# Reading a Binding Surface on a Sigma-70 Domain, Mutation by Mutation

The surface our binder covers is mostly helical, a mix of aromatic and aliphatic side chains with polar and charged ones. It belongs to an RNA polymerase sigma-70 region 2 domain-containing protein from Bacteroidota.

Target sequence: MSYNSRYHHTAVQLQEEHLIIEAAKADPNNFAPLYDKYYKQIFGYLYQRMEDKDTAFDLTSQVFLKALTNLSKYEFKGVPFASWLYRIAHSELMQLFREQKINVVSMRILAT

Starting binder, a three-helix miniprotein of 83 residues: MSEKEEKKAKKLKFKLFIYAFQLKWIKKESENSSSSSSSSEEFESLAKKVLKRMDKILKDPSDSESIKKVKKEAEKELEKALQ

This is the structural model for those sequences.
Amino acid sequence: MSYNSRYHHTAVQLQEEHLIIEAAKADPNNFAPLYDKYYKQIFGYLYQRMEDKDTAFDLTSQVFLKALTNLSKYEFKGVPFASWLYRIAHSELMQLFREQKINVVSMRILAT
Amino acid sequence: MSEKEEKKAKKLKFKLFIYAFQLKWIKKESENSSSSSSSSEEFESLAKKVLKRMDKILKDPSDSESIKKVKKEAEKELEKALQ
């Protein structure tokens, strides 16, 4: 039986990451370590759920842009920063699917 | 500068930082990958795409003078990040 992914982060590791996040709020150059740490995970999550690498790359960029833009509102909750990134990624993915689904339906209606 | 222009300028600045992080990441991954020609071409293509997007932001002719100033300041901040 597998453990949940939280066993990868000790309390010390969570506190160290929290300090990096606070530094990034003051200066966007300090966001680089968070980007480097989590890029592959977020890209892999998105790419696995769509068929186009370029779209997944672009959506990954949007996820990190939203994270950086809203970082001042981020509140440390004792969980890894990745949890918040995955929520953003999921939201972006669902929005993209809604837009694609609406366009396909609209094109079929107009064609009839 | 209006509140709407300030939000636009901040978002464009952060876009430039995200693209800079992407370029550094691409460079690091291309150096870690073996000398496969298809892998190298893929990384080069991706880097060219990111550079083109940065250039489009930096050279947008519709920008107000205040937006152009913020972009120039951000570009100078990024020169260290890209070295």

Every structure and binding outcome here is computed rather than measured. Each trial mutates the parent sequence, the best design so far, and only an improvement replaces that parent. Mutated residues are the binder's, and the residues they touch are the target's.

## Trial 1

Problem: Lys11 grazes target Leu65, Lys15 packs against it, and Lys49 grazes Asp54. Which way does affinity move with arginine in place of Lys11, aspartate in place of Lys15 and glutamate in place of Lys49?

Solution: Sharply downward, the prediction says. Arg11 and Asp15 both contact Leu65, while Glu49 has no lasting partner. Two new negative charges, beside a leucine and near an aspartate, may be unwelcome.

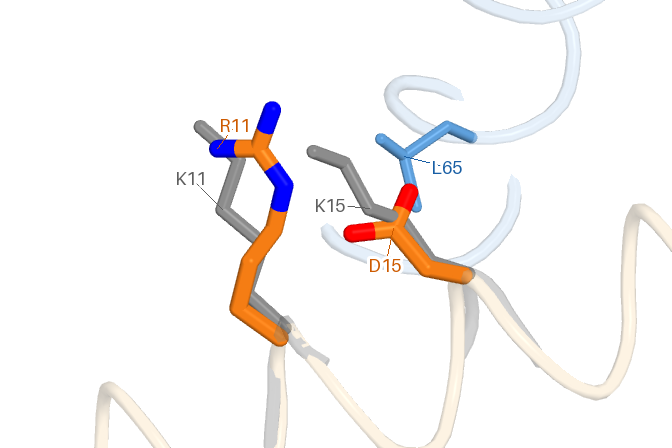
Arginine in place of Lys11 and aspartate in place of Lys15 near Leu65, with old side chains gray, new ones orange and target residues blue. In every panel, a dashed line is a polar contact in that particular model; some don't hold up in repeat predictions, and the text doesn't count them.

## Trial 2

Problem: Lys11 brushes target Leu65, Trp25 rests on Tyr39 and Lys40, and Ala81 brushes Asn29. Is binding lower or higher with phenylalanine, histidine and serine in their respective places?

Solution: Higher in the model, and all three carry forward. Phe11 packs on Leu65, His25 lies against Tyr35 and Tyr39, and Ser81 hydrogen-bonds to Asn29. Any of these could contribute.

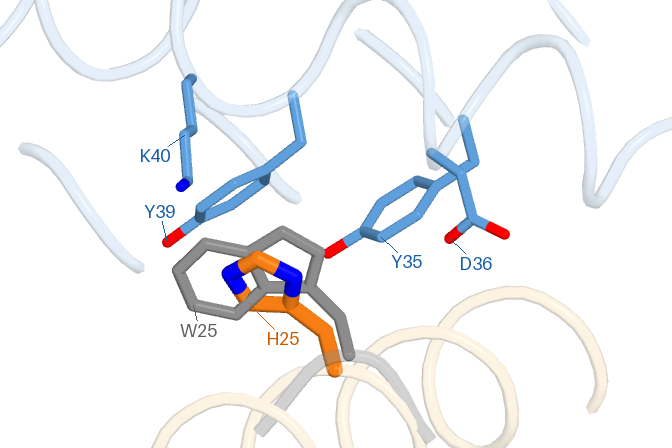
Histidine in place of Trp25, with target Tyr35, Asp36, Tyr39 and Lys40.

## Trial 3

Problem: Ile18, on the first helix, sits against target Phe31, Phe64, Leu65 and Leu68. How would you characterise binding with valine in its place?

Solution: Predicted binding is impaired. Val18 keeps Phe64 and Leu65 but loses Phe31 and Leu68. One carbon shorter, it probably underfills this hydrophobic pocket.

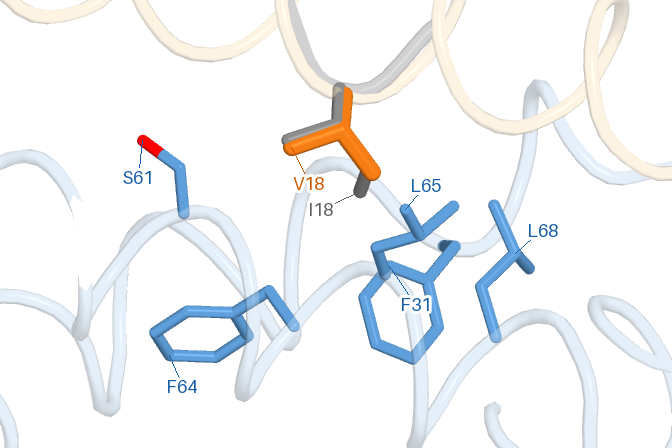
Valine in place of Ile18, with target Phe31, Phe64, Leu65 and Leu68.

## Trial 4

Problem: Lys15 touches target Leu65, Phe17 covers Pro28 and Asn29, and His25 meets Tyr35 and Tyr39. Is the interaction reinforced by leucine, arginine and glutamine in their respective places?

Solution: No, it is likely badly undermined. The model cannot place the binder reliably, leaving no contacts to explain why.

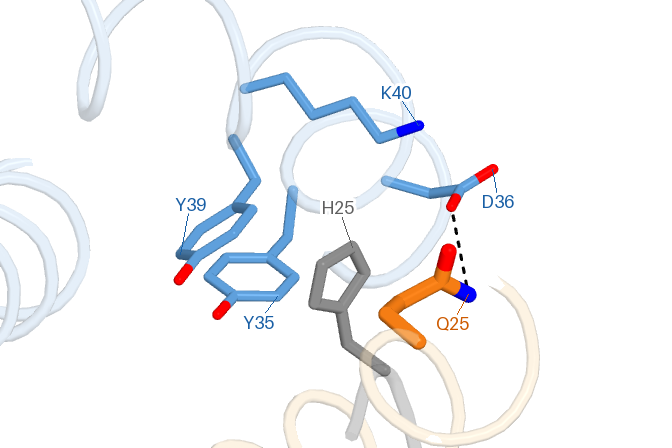
Glutamine in place of His25, with target Tyr35, Tyr39 and Lys40.

## Trial 5

Problem: Phe11 touches target Leu65, Phe14 spans Pro28, Leu68 and Thr69, and the binder's loop residue Ser35 has no regular partner. Do lysine, glutamine and glycine in their respective places improve the design?

Solution: No, this is a predicted step backward. Gln14 keeps Leu68 and hydrogen-bonds to Thr69 but misses Pro28, while Lys11 and Gly35 hold nothing steadily. The lost packing may outweigh a new contact between binder Ile26 and target Phe57.

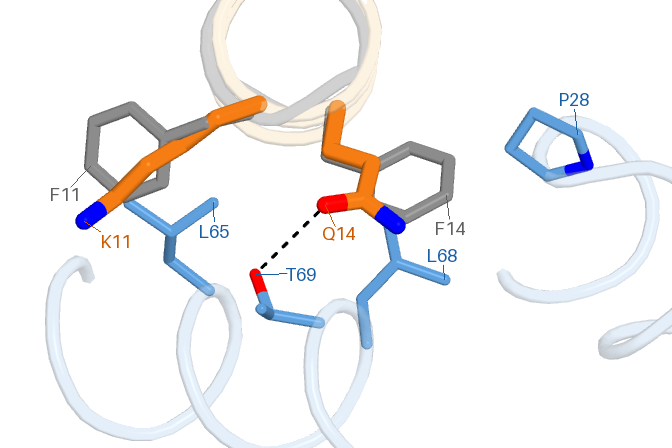
Glutamine in place of Phe14 and lysine in place of Phe11, with target Pro28, Leu65, Leu68 and Thr69.

## Trial 6

Problem: Phe14 lies on target Pro28, Leu68 and Thr69, Phe17 on Pro28 and Asn29, and Phe21 on Phe31, Ala32 and Tyr35. Does the target get a stronger partner with tyrosine in place of Phe14 and Phe21, and methionine in place of Phe17?

Solution: No, an equivalent one by prediction. Tyr14 keeps the same neighbours, Met17 loses Asn29, and Tyr21 trades Phe31 for a hydrogen bond to the Ala32 backbone. Binder Gln22 loses its bond to target Ser61. Gains and losses seem to cancel.

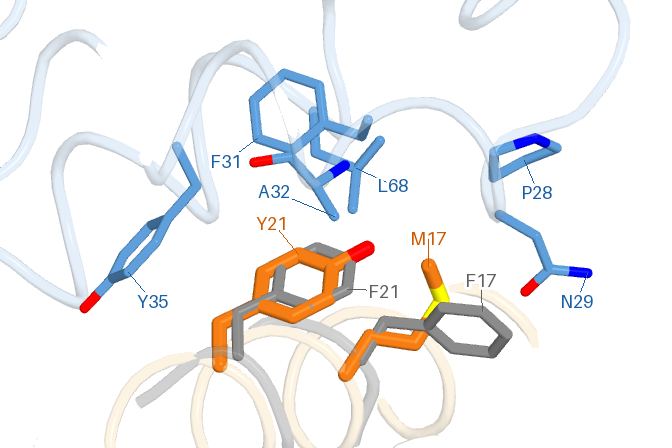
Tyrosine in place of Phe21 and methionine in place of Phe17, with target Pro28, Asn29, Phe31, Ala32 and Tyr35.

## Trial 7

Problem: Phe11 leans on target Leu65. In which direction does glutamine in its place shift affinity?

Solution: Neither; affinity is expected to stay about level. Gln11 hydrogen-bonds to Thr69 instead, which may compensate for the lost packing.

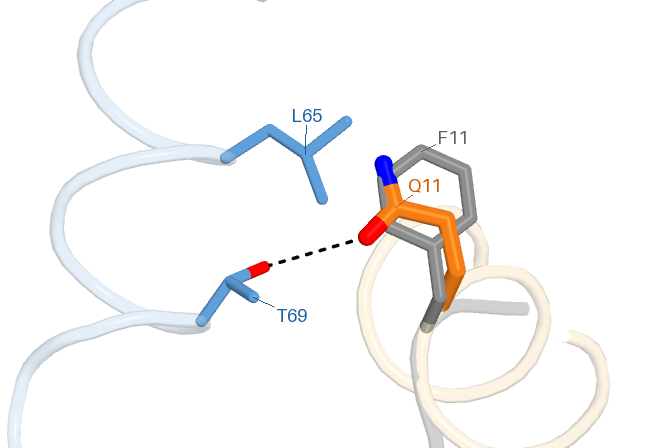
Glutamine in place of Phe11, with target Leu65 and Thr69.

## Trial 8

Problem: Ile18 fills the target's pocket, Phe21 contacts Phe31, Ala32 and Tyr35, and Glu42 forms a salt bridge with Lys53. Is binding lower or higher with valine, methionine and tyrosine in their respective places?

Solution: Lower, as modelled. Val18 reaches only Leu65, Met21 keeps the old partners, and Tyr42 merely packs against Lys53. Valine was unfavorable alone, so it is the leading suspect.

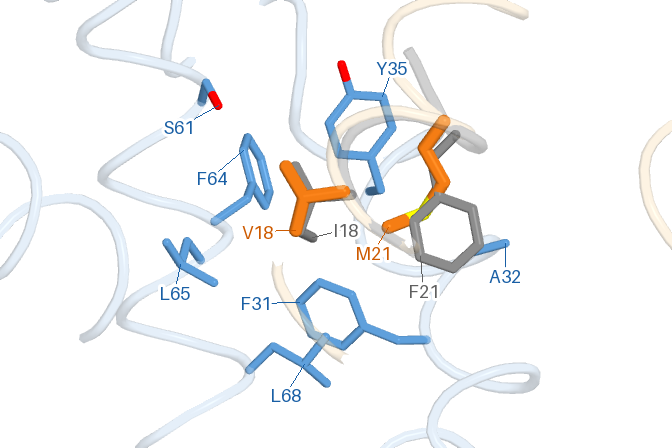
Valine in place of Ile18 and methionine in place of Phe21, with target Phe31, Ala32, Tyr35 and Leu65.

## Trial 9

Problem: Phe14 covers target Pro28, Leu68 and Thr69, Lys24 has no steady partner, and His25 touches Tyr35 and Tyr39. What is the outcome of histidine, arginine and threonine in their respective places?

Solution: Predicted binding improves, and this becomes the parent sequence. His14 keeps a ring against Pro28 and Leu68 while hydrogen-bonding to Thr69, a plausible advantage, though untested alone. Arg24 skims Ala32, Thr25 keeps both tyrosines, and binder Glu29 gains a hydrogen bond to target Tyr39.

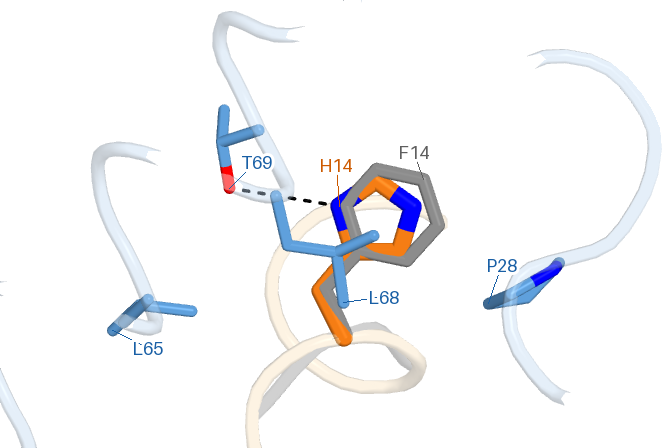
Histidine in place of Phe14, with target Pro28, Leu68 and Thr69.

## Trial 10

Problem: Phe11 still rests on target Leu65. Does methionine in its place reinforce the interaction?

Solution: No, it is likely left as is. Met11 also packs on Leu65, suggesting that a ring is unnecessary here. Binder Lys49 gains a salt bridge to target Asp54 without evident benefit.

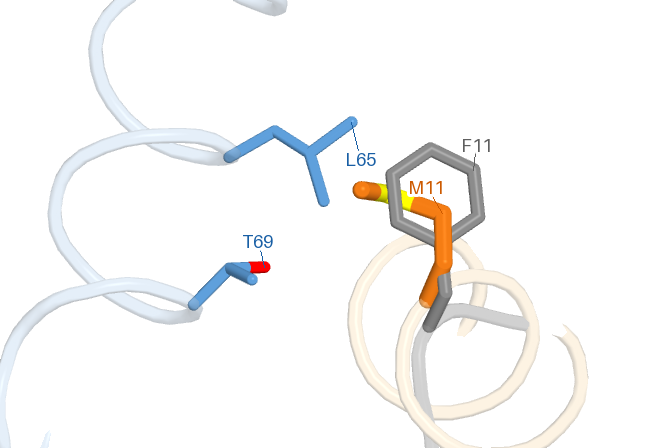
Methionine in place of Phe11, with target Leu65 and Thr69.

## Trial 11

Problem: Phe17 touches target Pro28 and Asn29, Ile18 contacts Ser61 and the hydrophobic pocket, and Lys49 pairs with Asp58. Are serine, leucine and glutamate in their respective places an improvement?

Solution: No, the computed result is on par. Ser17 keeps Pro28 and hydrogen-bonds to Asn29, Leu18 lies on Tyr35, Ser61 and Leu65, and Glu49 loses the salt bridge. Leucine perhaps preserves the bulk that valine lacks, although it too misses Phe31 and Leu68.

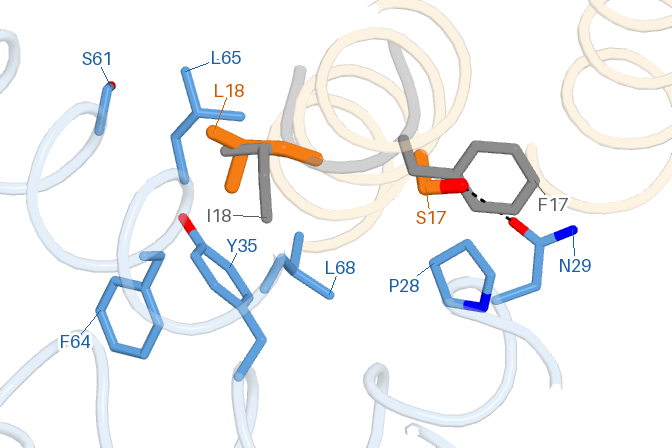
Leucine in place of Ile18 and serine in place of Phe17, with target Pro28, Asn29, Tyr35, Ser61 and Leu65.

## Trial 12

Problem: Gln22 packs on target Tyr35 and Phe57, Thr25 on Tyr35 and Tyr39, and binder Ser39 on nothing consistently. Do arginine, tryptophan and alanine in their respective places make a stronger partner?

Solution: No, the prediction is a weaker one. Arg22 keeps its neighbours, Trp25 reaches Asp36, Tyr39 and Lys40, and Ala39 stays free. Binder Glu29, Leu46 and Lys49 lose contacts, so the added bulk may disturb the fit.

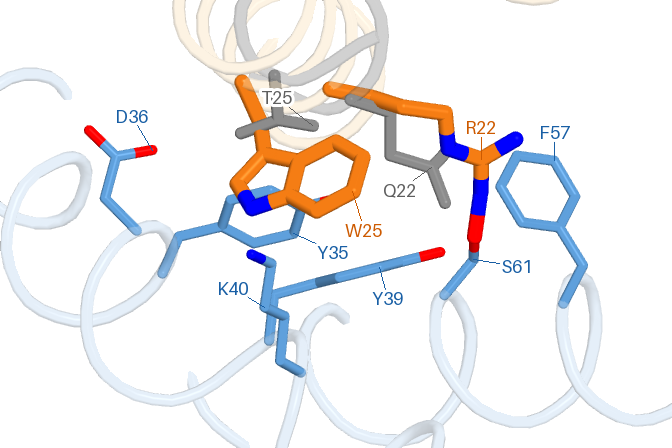
Arginine in place of Gln22 and tryptophan in place of Thr25, with target Tyr35, Tyr39, Lys40 and Phe57.

## Trial 13

Problem: His14 engages target Pro28, Leu68 and Thr69, Lys15 touches Leu65, and Glu42 pairs with Lys53. Where does affinity go with alanine, histidine and asparagine in their respective places?

Solution: Downward, according to the model. His15 keeps Leu65, but Ala14 retains only Leu68 and Asn42 loses Lys53. Binder Phe11, Gln22 and Thr25 also shed contacts. Removing both a ring and a charge pair plausibly loosens the interface.

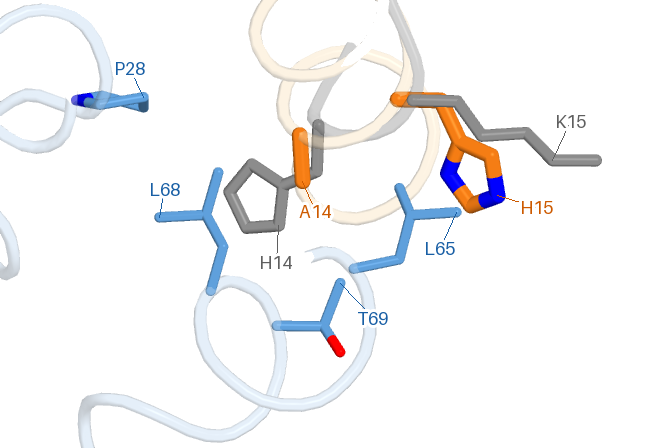
Alanine in place of His14 and histidine in place of Lys15, with target Pro28, Leu65, Leu68 and Thr69.

## Trial 14

Problem: Phe11 contacts target Leu65, His14 contacts Pro28, Leu68 and Thr69, and Gln22 contacts Tyr35 and Phe57. Is binding lower or higher with lysine, glutamate and proline in their respective places?

Solution: Far lower by prediction, with no trustworthy docked structure. Proline tends to break helices and glutamate suits hydrophobic neighbours poorly, but the cause remains unresolved.

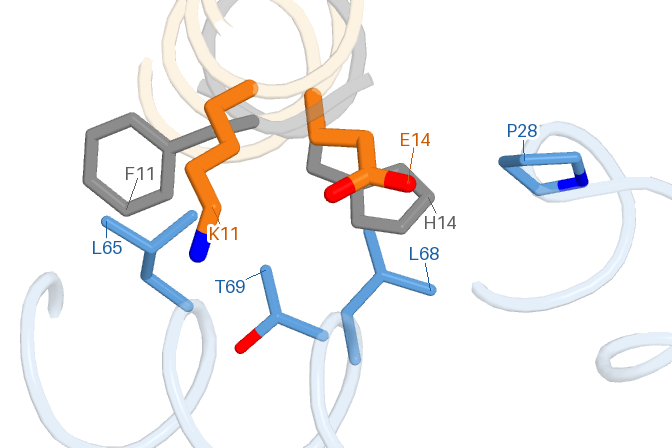
Glutamate in place of His14 and lysine in place of Phe11, with target Pro28, Leu65, Leu68 and Thr69.

## Trial 15

Problem: Gln22 lies against target Tyr35 and Phe57. How does binding fare with aspartate in its place?

Solution: Modelled binding improves, and the parent sequence takes this mutation. Asp22 keeps Phe57 and hydrogen-bonds to Tyr35 and Ser61. Its short carboxylate apparently suits the two hydroxyls, outweighing the tyrosine contacts that binder Thr25 and Glu29 give up.

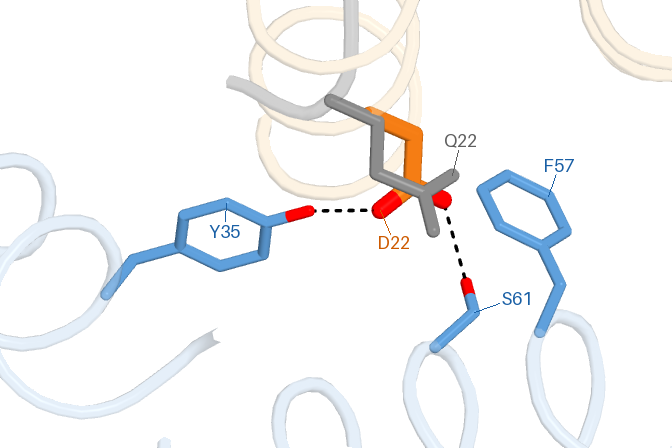
Aspartate in place of Gln22, with target Tyr35, Phe57 and Ser61.

## Trial 16

Problem: His14 meets target Pro28, Leu68 and Thr69, while binder Glu5 and Ile67 have no steady target partners. Is the interaction reinforced by isoleucine in place of Glu5, glutamine in place of His14 and glutamate in place of Ile67?

Solution: No, it is likely severely undermined. The binder shifts position, and none of the new residues holds the target. Losing the ring may matter, or Glu67 may unsettle the binder's fold.

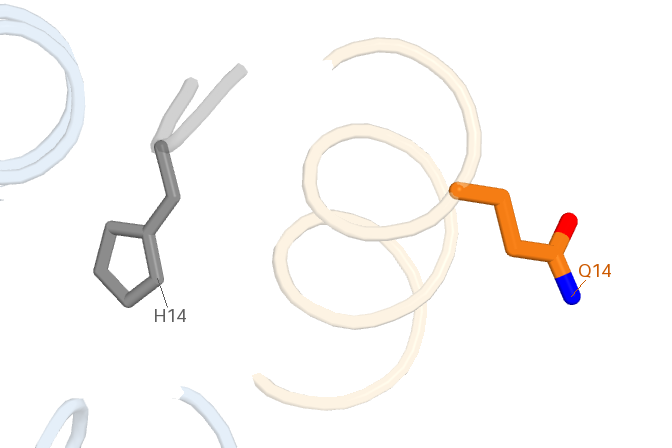
Glutamine in place of His14, with the two binder models overlaid and no target residue near enough to draw.

## What the target wants

The best design comes from trial 15. It carries Phe11, His14, Asp22, Arg24, Thr25 and Ser81, and its confidently modelled interface is predicted to be far better than the starting one.

Final sequence: MSEKEEKKAKFLKHKLFIYAFDLRTIKKESENSSSSSSSSEEFESLAKKVLKRMDKILKDPSDSESIKKVKKEAEKELEKSLQ

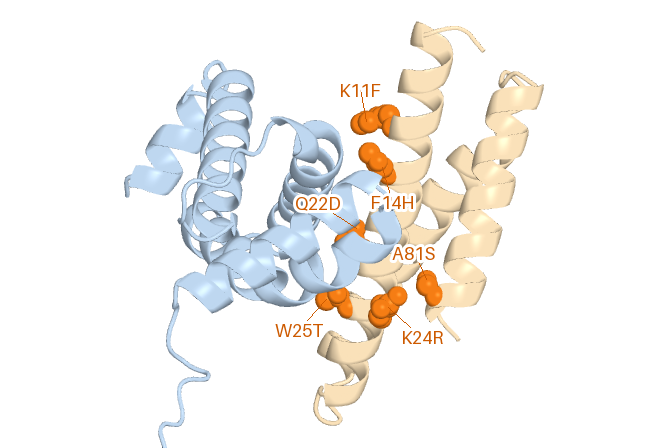
The final complex, with the target pale blue, the binder pale orange and side chains that differ from the start as orange spheres.

The first helix carries most of the interface. The predictions favor a hydrophobe larger than valine at binder position 18, facing target Phe64 and Leu65, and a bulky residue at 21, against Ala32 and Tyr35. They favor aspartate at 22, bonding to Tyr35 and Ser61, and a ring at 14, over Pro28 and Leu68, with histidine also bonding to Thr69. Position 11 accepts phenylalanine, methionine or glutamine.

In support, binder Thr25 covers target Tyr39, while binder Ile26, Leu46 and Val50 pack on target Phe57. Binder Glu42 pairs with target Lys53, binder Lys49 and Arg53 with target Asp58, and binder Ser81 with target Asn29.

The clearest thing to avoid is valine at 18. On the weaker evidence of combined mutations, the predictions also discourage losing the ring at 14, replacing Lys15 or Glu42, putting proline at 22, and pairing bulky residues at 22 and 25.